# Side-chain swaps in a nanobody against a helix-turn-helix regulator

The starting design was a 117-residue nanobody modelled against a largely helical patch on a helix-turn-helix transcriptional regulator from Bacteroidota.

Target sequence: MQQENSEELSEREREVLQKIALGKTNKEVANELFISTHTVISHRKNITRKLGIKTVSGLTVYAILNQIISMEDIS

Starting nanobody: QVQLVESGGGLVQPGGSLRLSCAASRSDLSDYGVGWYRQAPGKERESVASHISDDLITYADSVKGRFTISRDNAKNTVYLQMNSLKPEDTAVYYCTTANFETGEDSWGQGTQVTVSS

Predicted structure:
């Protein structure tokens, strides 16, 4: 009951989370994904809601433990 | 720096069970997200399970329904209960942690799990 399979991140949300976990700003994420900053902010809101994580460092923890970013990217 | 020591690996027949333990020291696990990775020979390591909170627990599709991650903060220990083991589960299993405040991660040295007739 504590698994959130129905609330899993979409593919686009995973891409946004990956860049956030690497320390990128909303503008950098928008530029790299070819979307508006408003769209990035919307994806961040959905990620926060789905994961229940409100801090950047918490999102980084999720990304590390779920292989959204590799250990090579962080070192 | 948190130190992590895994135990509980070994040789088991297909369909068998093992319970991996990961004892932490030098830090309180309550400050960390925890997880398990594995790496089979000749393959890249992969995330198996994570326990970020009681409301956010994740599993790789290949282990859902068979593996259960848990933690006991009083014992400062993380567990991975592995049931219905298959030869494809053969790997070195690593306990991992990441600090909620800093994002800094730590890894154990791993414990071998071999599933074979």
């Amino acid at each position: 009951m504590q698994q959130e399979n129905s609330e899993e991140l979409s593919e686009r949300e995973r891409e946004v989370l990956q860049k956030i976990a690497l320390g990128k700003t909303n503008k950098e994420v928008a530029n790299e994904l070819f979307i508006s900053t408003h769209t990035v902010i919307s994806h961040r809101k959905n990620i926060t809601r789905k994961l229940g994580i409100k801090t950047v460092s918490g999102l980084t923890v999720y990304a590390i433990l779920n292989q959204i970013i590799s250990m090579e990217d962080i070192s | 720096q948190v130190q992590l020591v895994e135990s509980g690996g070994g040789l088991v027949q297909p369909g068998g069970s093992l319970r991996l333990s990961c004892a932490a020291s030098r830090s309180d696990l309550s400050d960390y997200g925890v997880g398990w990775y594995r790496q089979a020979p000749g393959k890249e390591r992969e995330s198996v399970a994570s326990h970020i909170s009681d409301d956010l627990i994740t599993y790789a599709d290949s282990v859902k329904g068979r593996f259960t991650i848990s933690r006991d903060n009083a014992k400062n220990t993380v567990y991975l209960q592995m049931n219905s083991l298959k030869p494809e589960d053969t790997a070195v299993y690593y306990c991992t942690t990441a600090n909620f405040e800093t994002g800094e991660d730590s890894w154990g040295q791993g414990t071998q799990v071999t599933v074979s007739s």

Numbering is sequential along each chain and follows no antibody scheme. In the binder's CDR2 loop, Leu56 lay against target Leu51, Ile53 and Tyr62, while Ser50 and Thr58 hydrogen-bonded to target Asn66. Its CDR3 loop covered target Val61 and bonded through its backbone to target Ser57. Framework residues Tyr37, Arg45 and Ser47 held the target from Ile64 to Gln67, and binder Trp107 rested on target Met71.

All structures and changes in binding were computed, and none was checked by experiment. Each trial swapped residues in the best binder so far, termed the reference.

## 1. Gly33Ala and Ile57Ala

Gly33 in CDR1 grazed target Val61 and Leu65, and Ile57 grazed target Gln2, Gln3 and Glu4. With both swapped for alanine, the binder was predicted to bind far worse. No reliable pose emerged. A side chain at position 33 may have crowded the target helix, but neither swap was isolated.

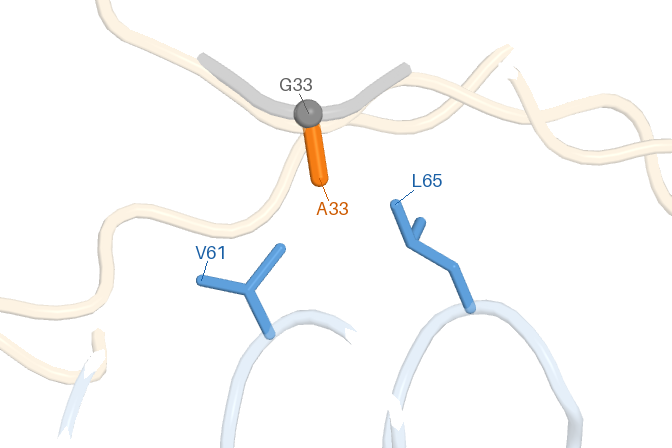
Gly33Ala is overlaid on the earlier pose near target Val61 and Leu65, with the old residue gray, the new orange and the target's blue. Here and below, any dashes link polar atoms that lie close in one sampled model; the text follows the consensus of the predictions, so the two can differ.

## 2. Leu56Tyr and Phe100Trp

Leu56 contacted target Leu51, Ile53 and Tyr62, while Phe100 covered target Val61 and bonded through its backbone to target Ser57. With Leu56Tyr and Phe100Trp, the modelled binder appeared to bind much less tightly. It could not be placed with confidence, perhaps because one or both larger side chains did not fit.

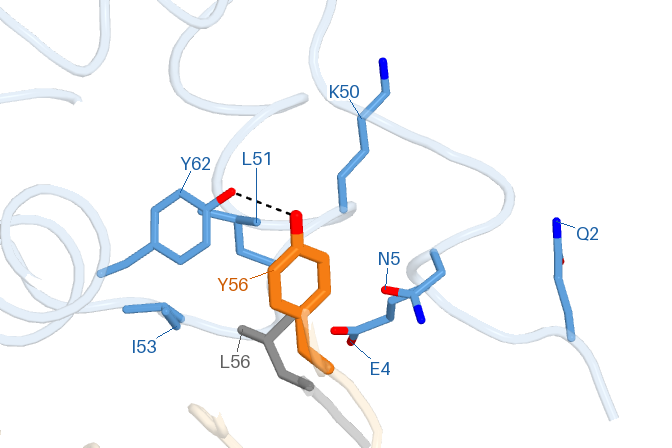
Leu56Tyr is shown with target Leu51, Ile53 and Tyr62.

## 3. Asp54Glu and Gly103Phe

Asp54 had no lasting target contact, and Gly103 skimmed target Val61 and Ile64. Once they became glutamate and phenylalanine, the binder was expected to grip more loosely than the reference. Without a dependable pose, the cause remained open.

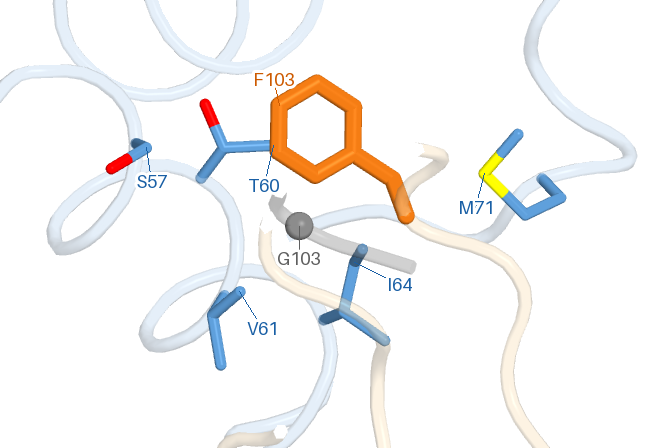
Gly103Phe is shown with target Thr60, Val61 and Ile64.

## 4. Phe100Met and Asp105Ser

Phe100 lay on target Val61, and Asp105 brushed target Ile64 and Met71. Swapping them for methionine and serine was, by prediction, likely an improvement, and the variant became the reference.

Met100 kept the backbone bond to target Ser57 and contacted both Gly58 and Val61 of that helix. Ser105 grazed target Ile74, and binder Ile52 gained contact with target Leu65. Flexible methionine may have followed the surface better than a rigid ring, although removing a charge near hydrophobic residues could also have helped.

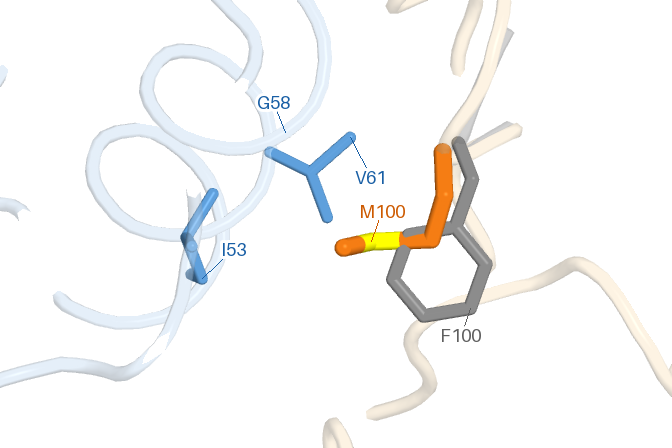
Phe100Met is shown with target Ile53, Gly58 and Val61.

## 5. Ile57Thr and Met100Tyr

Ile57 now had no steady partner, while Met100 covered target Gly58 and Val61. There was reason to expect that Ile57Thr with Met100Tyr made binding much weaker. Thr57 found no partner either. Tyr100 kept target Val61 but lost target Gly58, and binder Glu101 lost its backbone bond to target Ser57, suggesting that the ring unsettled CDR3.

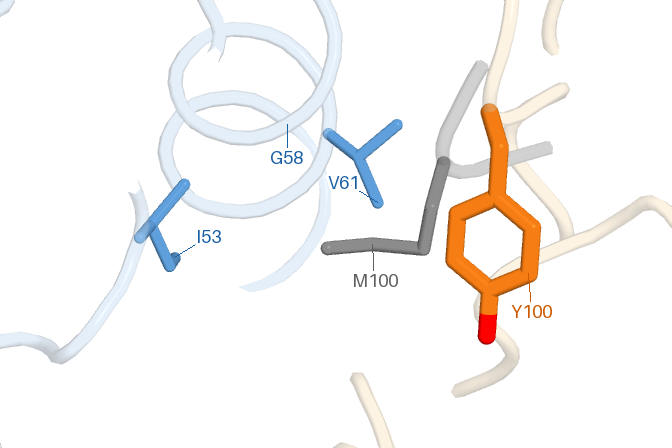
Met100Tyr is shown beside target Ile53, Gly58 and Val61.

## 6. Thr96Tyr

Thr96, at the base of CDR3, only brushed target Leu65. The Thr96Tyr variant's affinity was estimated to be lower than that of the reference. Tyr96 reached target Ile64, Leu65 and Met71, and binder Met100 gained contacts too. However, the framework contacts rearranged: Tyr37 lost its packing and Arg45 its backbone bond with target Gln67. The ring seemed to gain local packing at its neighbors' expense.

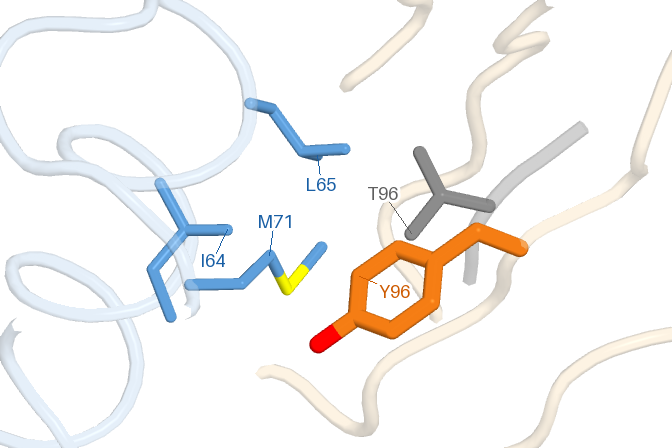
Thr96Tyr is shown with target Ile64, Leu65 and Met71.

## 7. Gly33Tyr and Thr102Asn

Gly33 lightly touched target Val61 and Leu65, as Thr102 did target Ser57. Given tyrosine and asparagine there, the binder was predicted to bind far worse. No convincing pose was found. As in trial 1, space at position 33 may have been lacking, though a second swap again clouded the comparison.

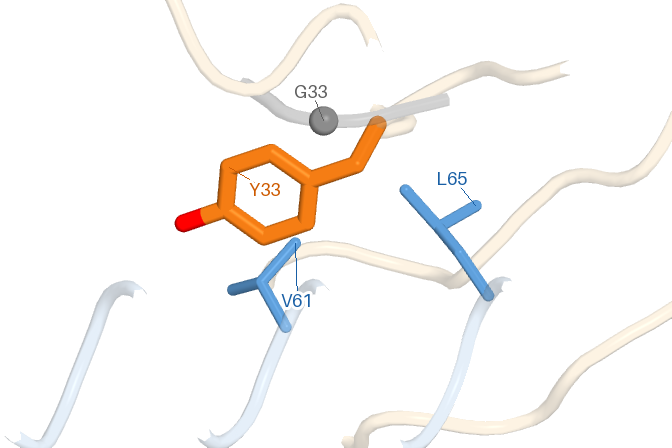
Gly33Tyr is shown with target Val61 and Leu65.

## 8. Met100Tyr

Met100, resting on target Gly58 and Val61, was this time swapped alone. With Met100Tyr, the modelled binder appeared to bind less tightly. Tyr100 again missed target Gly58, binder Glu101 again lost its bond to target Ser57, and CDR2 lost packing against target Leu51 and Leu65. The ring probably fitted less well than methionine, and the larger decline in trial 5 suggested an added cost from Ile57Thr.

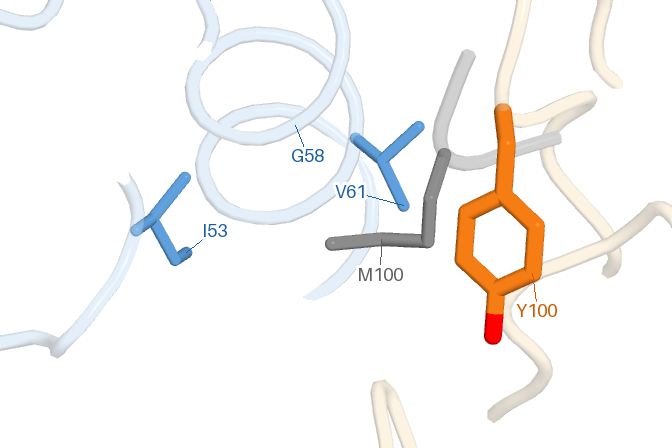
Met100Tyr is shown against target Ile53, Gly58 and Val61.

## 9. Asp55Tyr and Leu56Val

Asp55 made no sustained contact, whereas Leu56 spanned target Leu51, Ile53 and Tyr62. Once Asp55Tyr and Leu56Val were made, the binder was expected to grip more loosely than the reference. Tyr55 stayed unengaged, and Val56 retained only target Tyr62. Valine was plausibly too short to span the patch, although a contribution from Tyr55 could not be excluded.

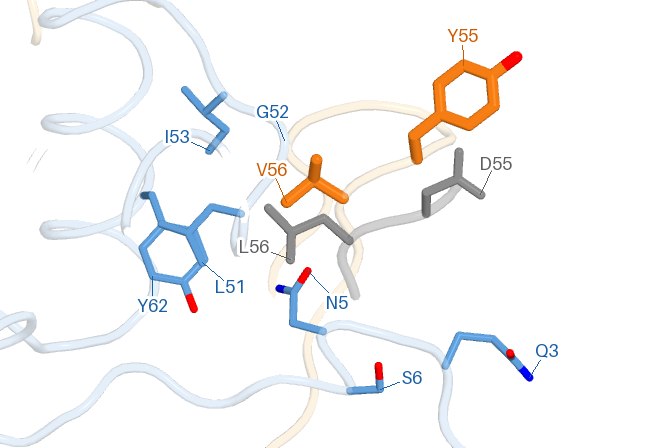
Leu56Val and Asp55Tyr are shown with target Leu51, Ile53 and Tyr62.

## 10. Ala98Gly

Ala98 in CDR3 pressed against target Val61. Ala98Gly was predicted to be a likely improvement and was carried into the reference. Gly98 only skimmed that valine, but binder Met100 now reached target Ile53. Losing the methyl group may have given the loop room or flexibility to seat the methionine more fully.

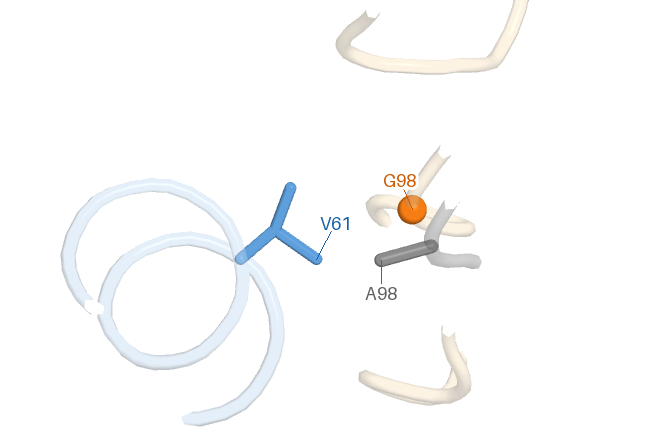
Ala98Gly is shown with target Val61.

## 11. Thr58Phe

Thr58 lay against target Asn66 and hydrogen-bonded to it. There was reason to expect that Thr58Phe made binding weaker. Phe58 kept the contact without the bond, while binder Tyr37 and Ser47 lost packing against target Leu65 and Asn66, respectively. The bulky ring may have held the adjoining framework away from the helix.

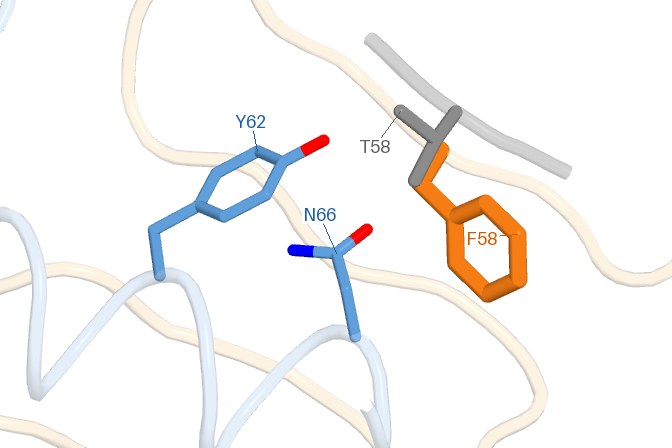
Thr58Phe is shown with target Tyr62 and Asn66.

## 12. Thr58Ala and Thr96Ile

Thr58 bonded to target Asn66, and Thr96 by now rested on target Leu65. With alanine and isoleucine in their places, affinity was estimated to be higher than that of the reference, and both swaps were kept.

Ala58 gave up the hydrogen bond and met target Met1 and Gln3, while Ile96 stayed on target Leu65. Binder Tyr59 gained contact with target Glu4, and binder Asp61 bonded to target Gln2. A smaller side chain at position 58 may have let the target's N-terminal tail settle along CDR2.

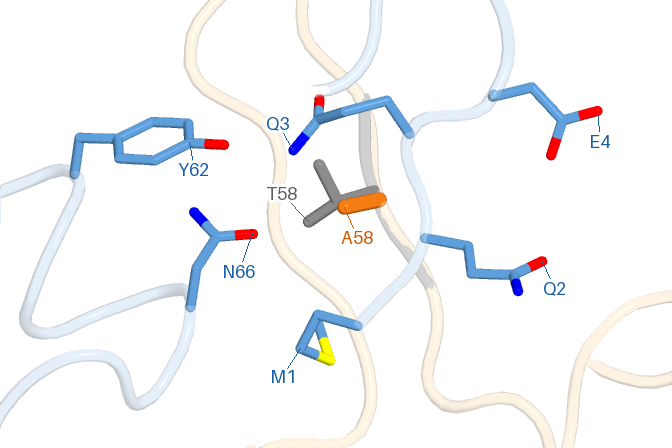
Thr58Ala is shown with target Met1 to Glu4, Tyr62 and Asn66.

## 13. Gly35Lys and Glu101Asp

Gly35 in CDR1 brushed target Leu65, and the Glu101 backbone bonded to target Ser57. With Gly35Lys and Glu101Asp, the binder was predicted to bind far worse. Its placement was uncertain. Burying a long, charged lysine beside leucine could have been costly, but the two effects were not separated.

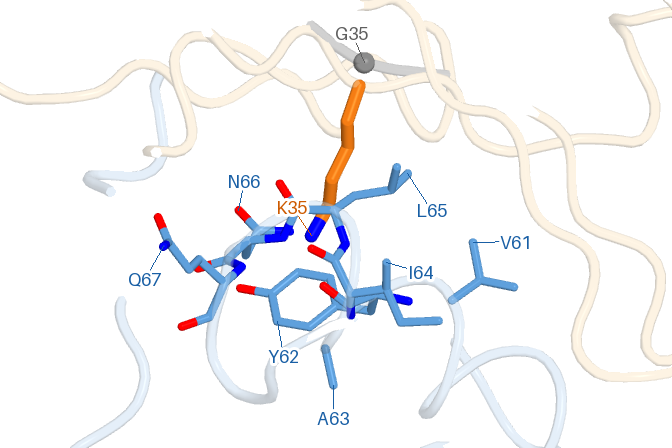
Gly35Lys is overlaid on the earlier pose beside target Val61 to Gln67.

## 14. Asp28Thr and Ile96Thr

Asp28 in CDR1 had no stable contact, and Ile96 lay on target Leu65. With threonine at both positions, the modelled binder appeared to bind about as tightly, and the reference was retained. Thr28 remained free, while Thr96 merely grazed the leucine. Unless these swaps offset each other, Ala58 probably supplied most of the gain in trial 12.

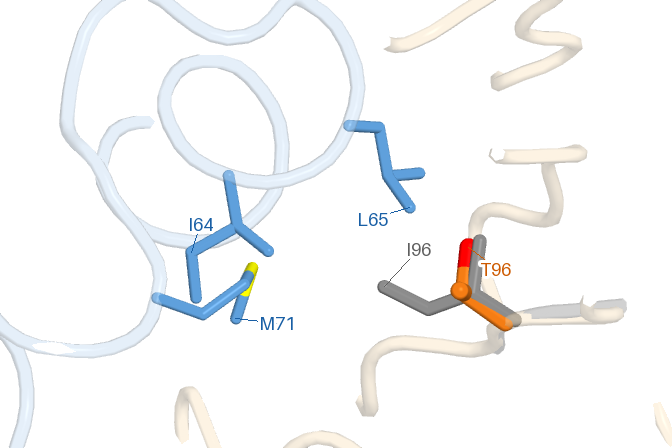
Ile96Thr is shown with target Ile64, Leu65 and Met71.

## 15. Ala58Gly and Ser105Asn

Ala58 contacted target Met1 and Gln3, and Ser105 skimmed target Ile64 and Ile74. Once they became glycine and asparagine, the binder was expected to grip far more loosely than the reference. Neither new residue held a contact, and binder Tyr59 and Lys64 lost interactions with the target's tail. The alanine methyl may have helped anchor that tail, though Asn105 could have shared the blame.

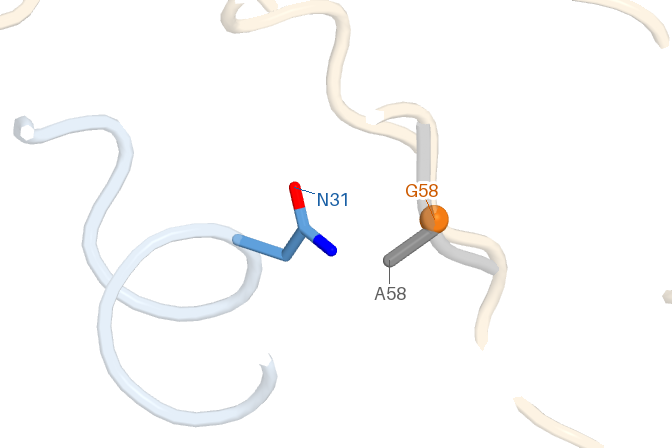
Ala58Gly is shown with target Asn31, the old binder overlaid on the new pose.

## 16. Leu56Thr and Ala58Met

Leu56 covered target Leu51, Ile53 and Tyr62, while Ala58 met target Met1 and Gln3. Leu56Thr with Ala58Met was, by prediction, likely a large setback. Thr56 kept target Tyr62 and bonded to the backbone of target Leu51, but lost the other packing. Met58 contacted target Asn66 instead of the tail. The new polar bond apparently could not repay the lost hydrophobic and tail contacts.

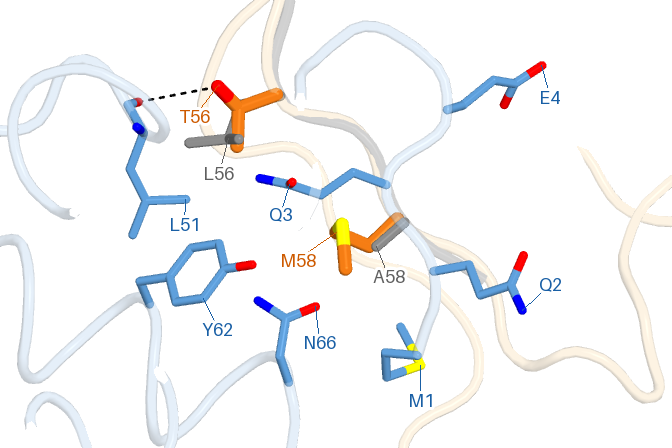
Leu56Thr and Ala58Met are shown with target Met1, Gln3, Leu51, Tyr62 and Asn66.

## 17. Gly35Ser and Leu56Ile

Gly35 grazed target Leu65, and Leu56 bridged target Leu51, Ile53 and Tyr62. There was reason to expect that Gly35Ser with Leu56Ile made binding much weaker. The pose shifted, with Ser35 against target Leu65 and Ile56 holding only target Tyr62. Added bulk at position 35, branching nearer the backbone at position 56, or both may have spoiled the fit.

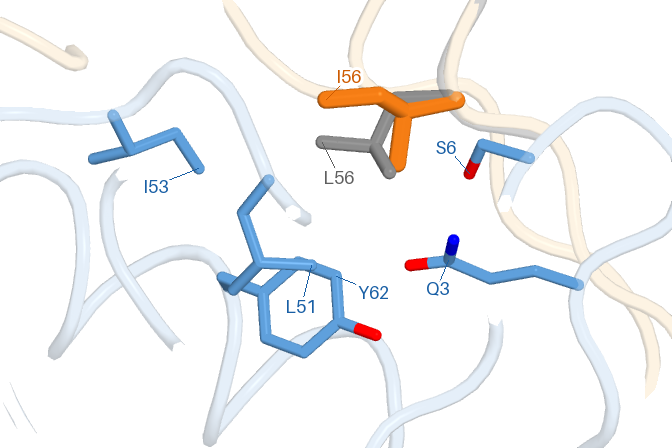
Leu56Ile is shown with target Leu51, Ile53 and Tyr62.

## 18. Met100Ala and Ser105Asp

Met100 lay across target Ile53, Gly58 and Val61, sharing a backbone hydrogen bond with the glycine, and Ser105 brushed target Ile64 and Ile74. With Met100Ala and Ser105Asp, affinity was estimated to be far lower than that of the reference. No trustworthy pose remained. Alanine probably lacked methionine's reach, and the restored charge may have added a penalty.

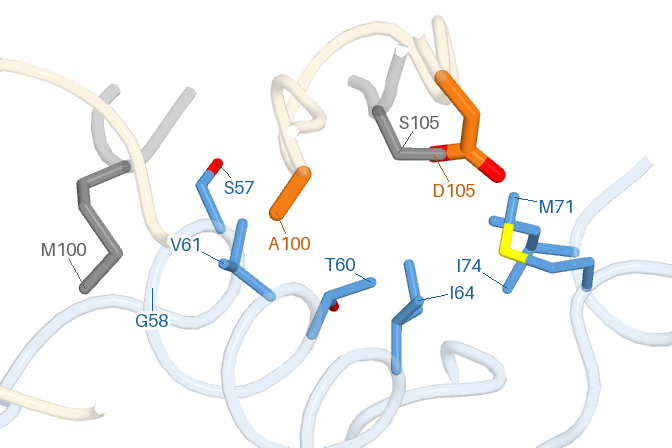
Met100Ala and Ser105Asp are overlaid on the earlier pose near target Gly58, Val61, Ile64 and Ile74.

## The resulting design and the target's preferences

The best design came from trial 12. It carried Thr58Ala, Thr96Ile, Ala98Gly, Phe100Met and Asp105Ser, had a confidently modelled interface, and was predicted to bind far better than the start.

Final nanobody: QVQLVESGGGLVQPGGSLRLSCAASRSDLSDYGVGWYRQAPGKERESVASHISDDLIAYADSVKGRFTISRDNAKNTVYLQMNSLKPEDTAVYYCITGNMETGESSWGQGTQVTVSS

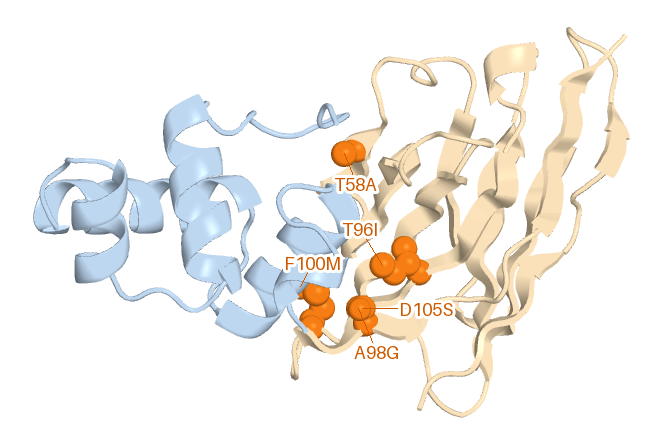
The final complex shows the target in pale blue and the binder in pale orange, with side chains changed from the start as orange spheres.

The predictions favored two well-fitted hydrophobic side chains: binder Leu56 on target Leu51, Ile53 and Tyr62, and flexible binder Met100, apparently aided by Gly98, on target Ile53, Gly58 and Val61. Around them, the binder's Tyr37, Arg45, Ser47 and Ser50 bonded to the target from Ile64 to Gln67, its Glu101 backbone held target Ser57, and its Trp107 covered target Met71. Small Ala58 was favored where the backbones of binder Ile57 and Tyr59 paired with the target's tail. Binder position 96 accepted threonine or isoleucine, while the benefit of Ser105 was never isolated.

The predictions disfavored phenylalanine at binder position 58 and tyrosine at 96 or 100. On the less direct evidence of paired swaps, they also argued against replacing Leu56, shortening Met100, changing Ala58 to glycine or methionine, or adding side chains at Gly33 and Gly35. Overall, they favored close fit over added bulk.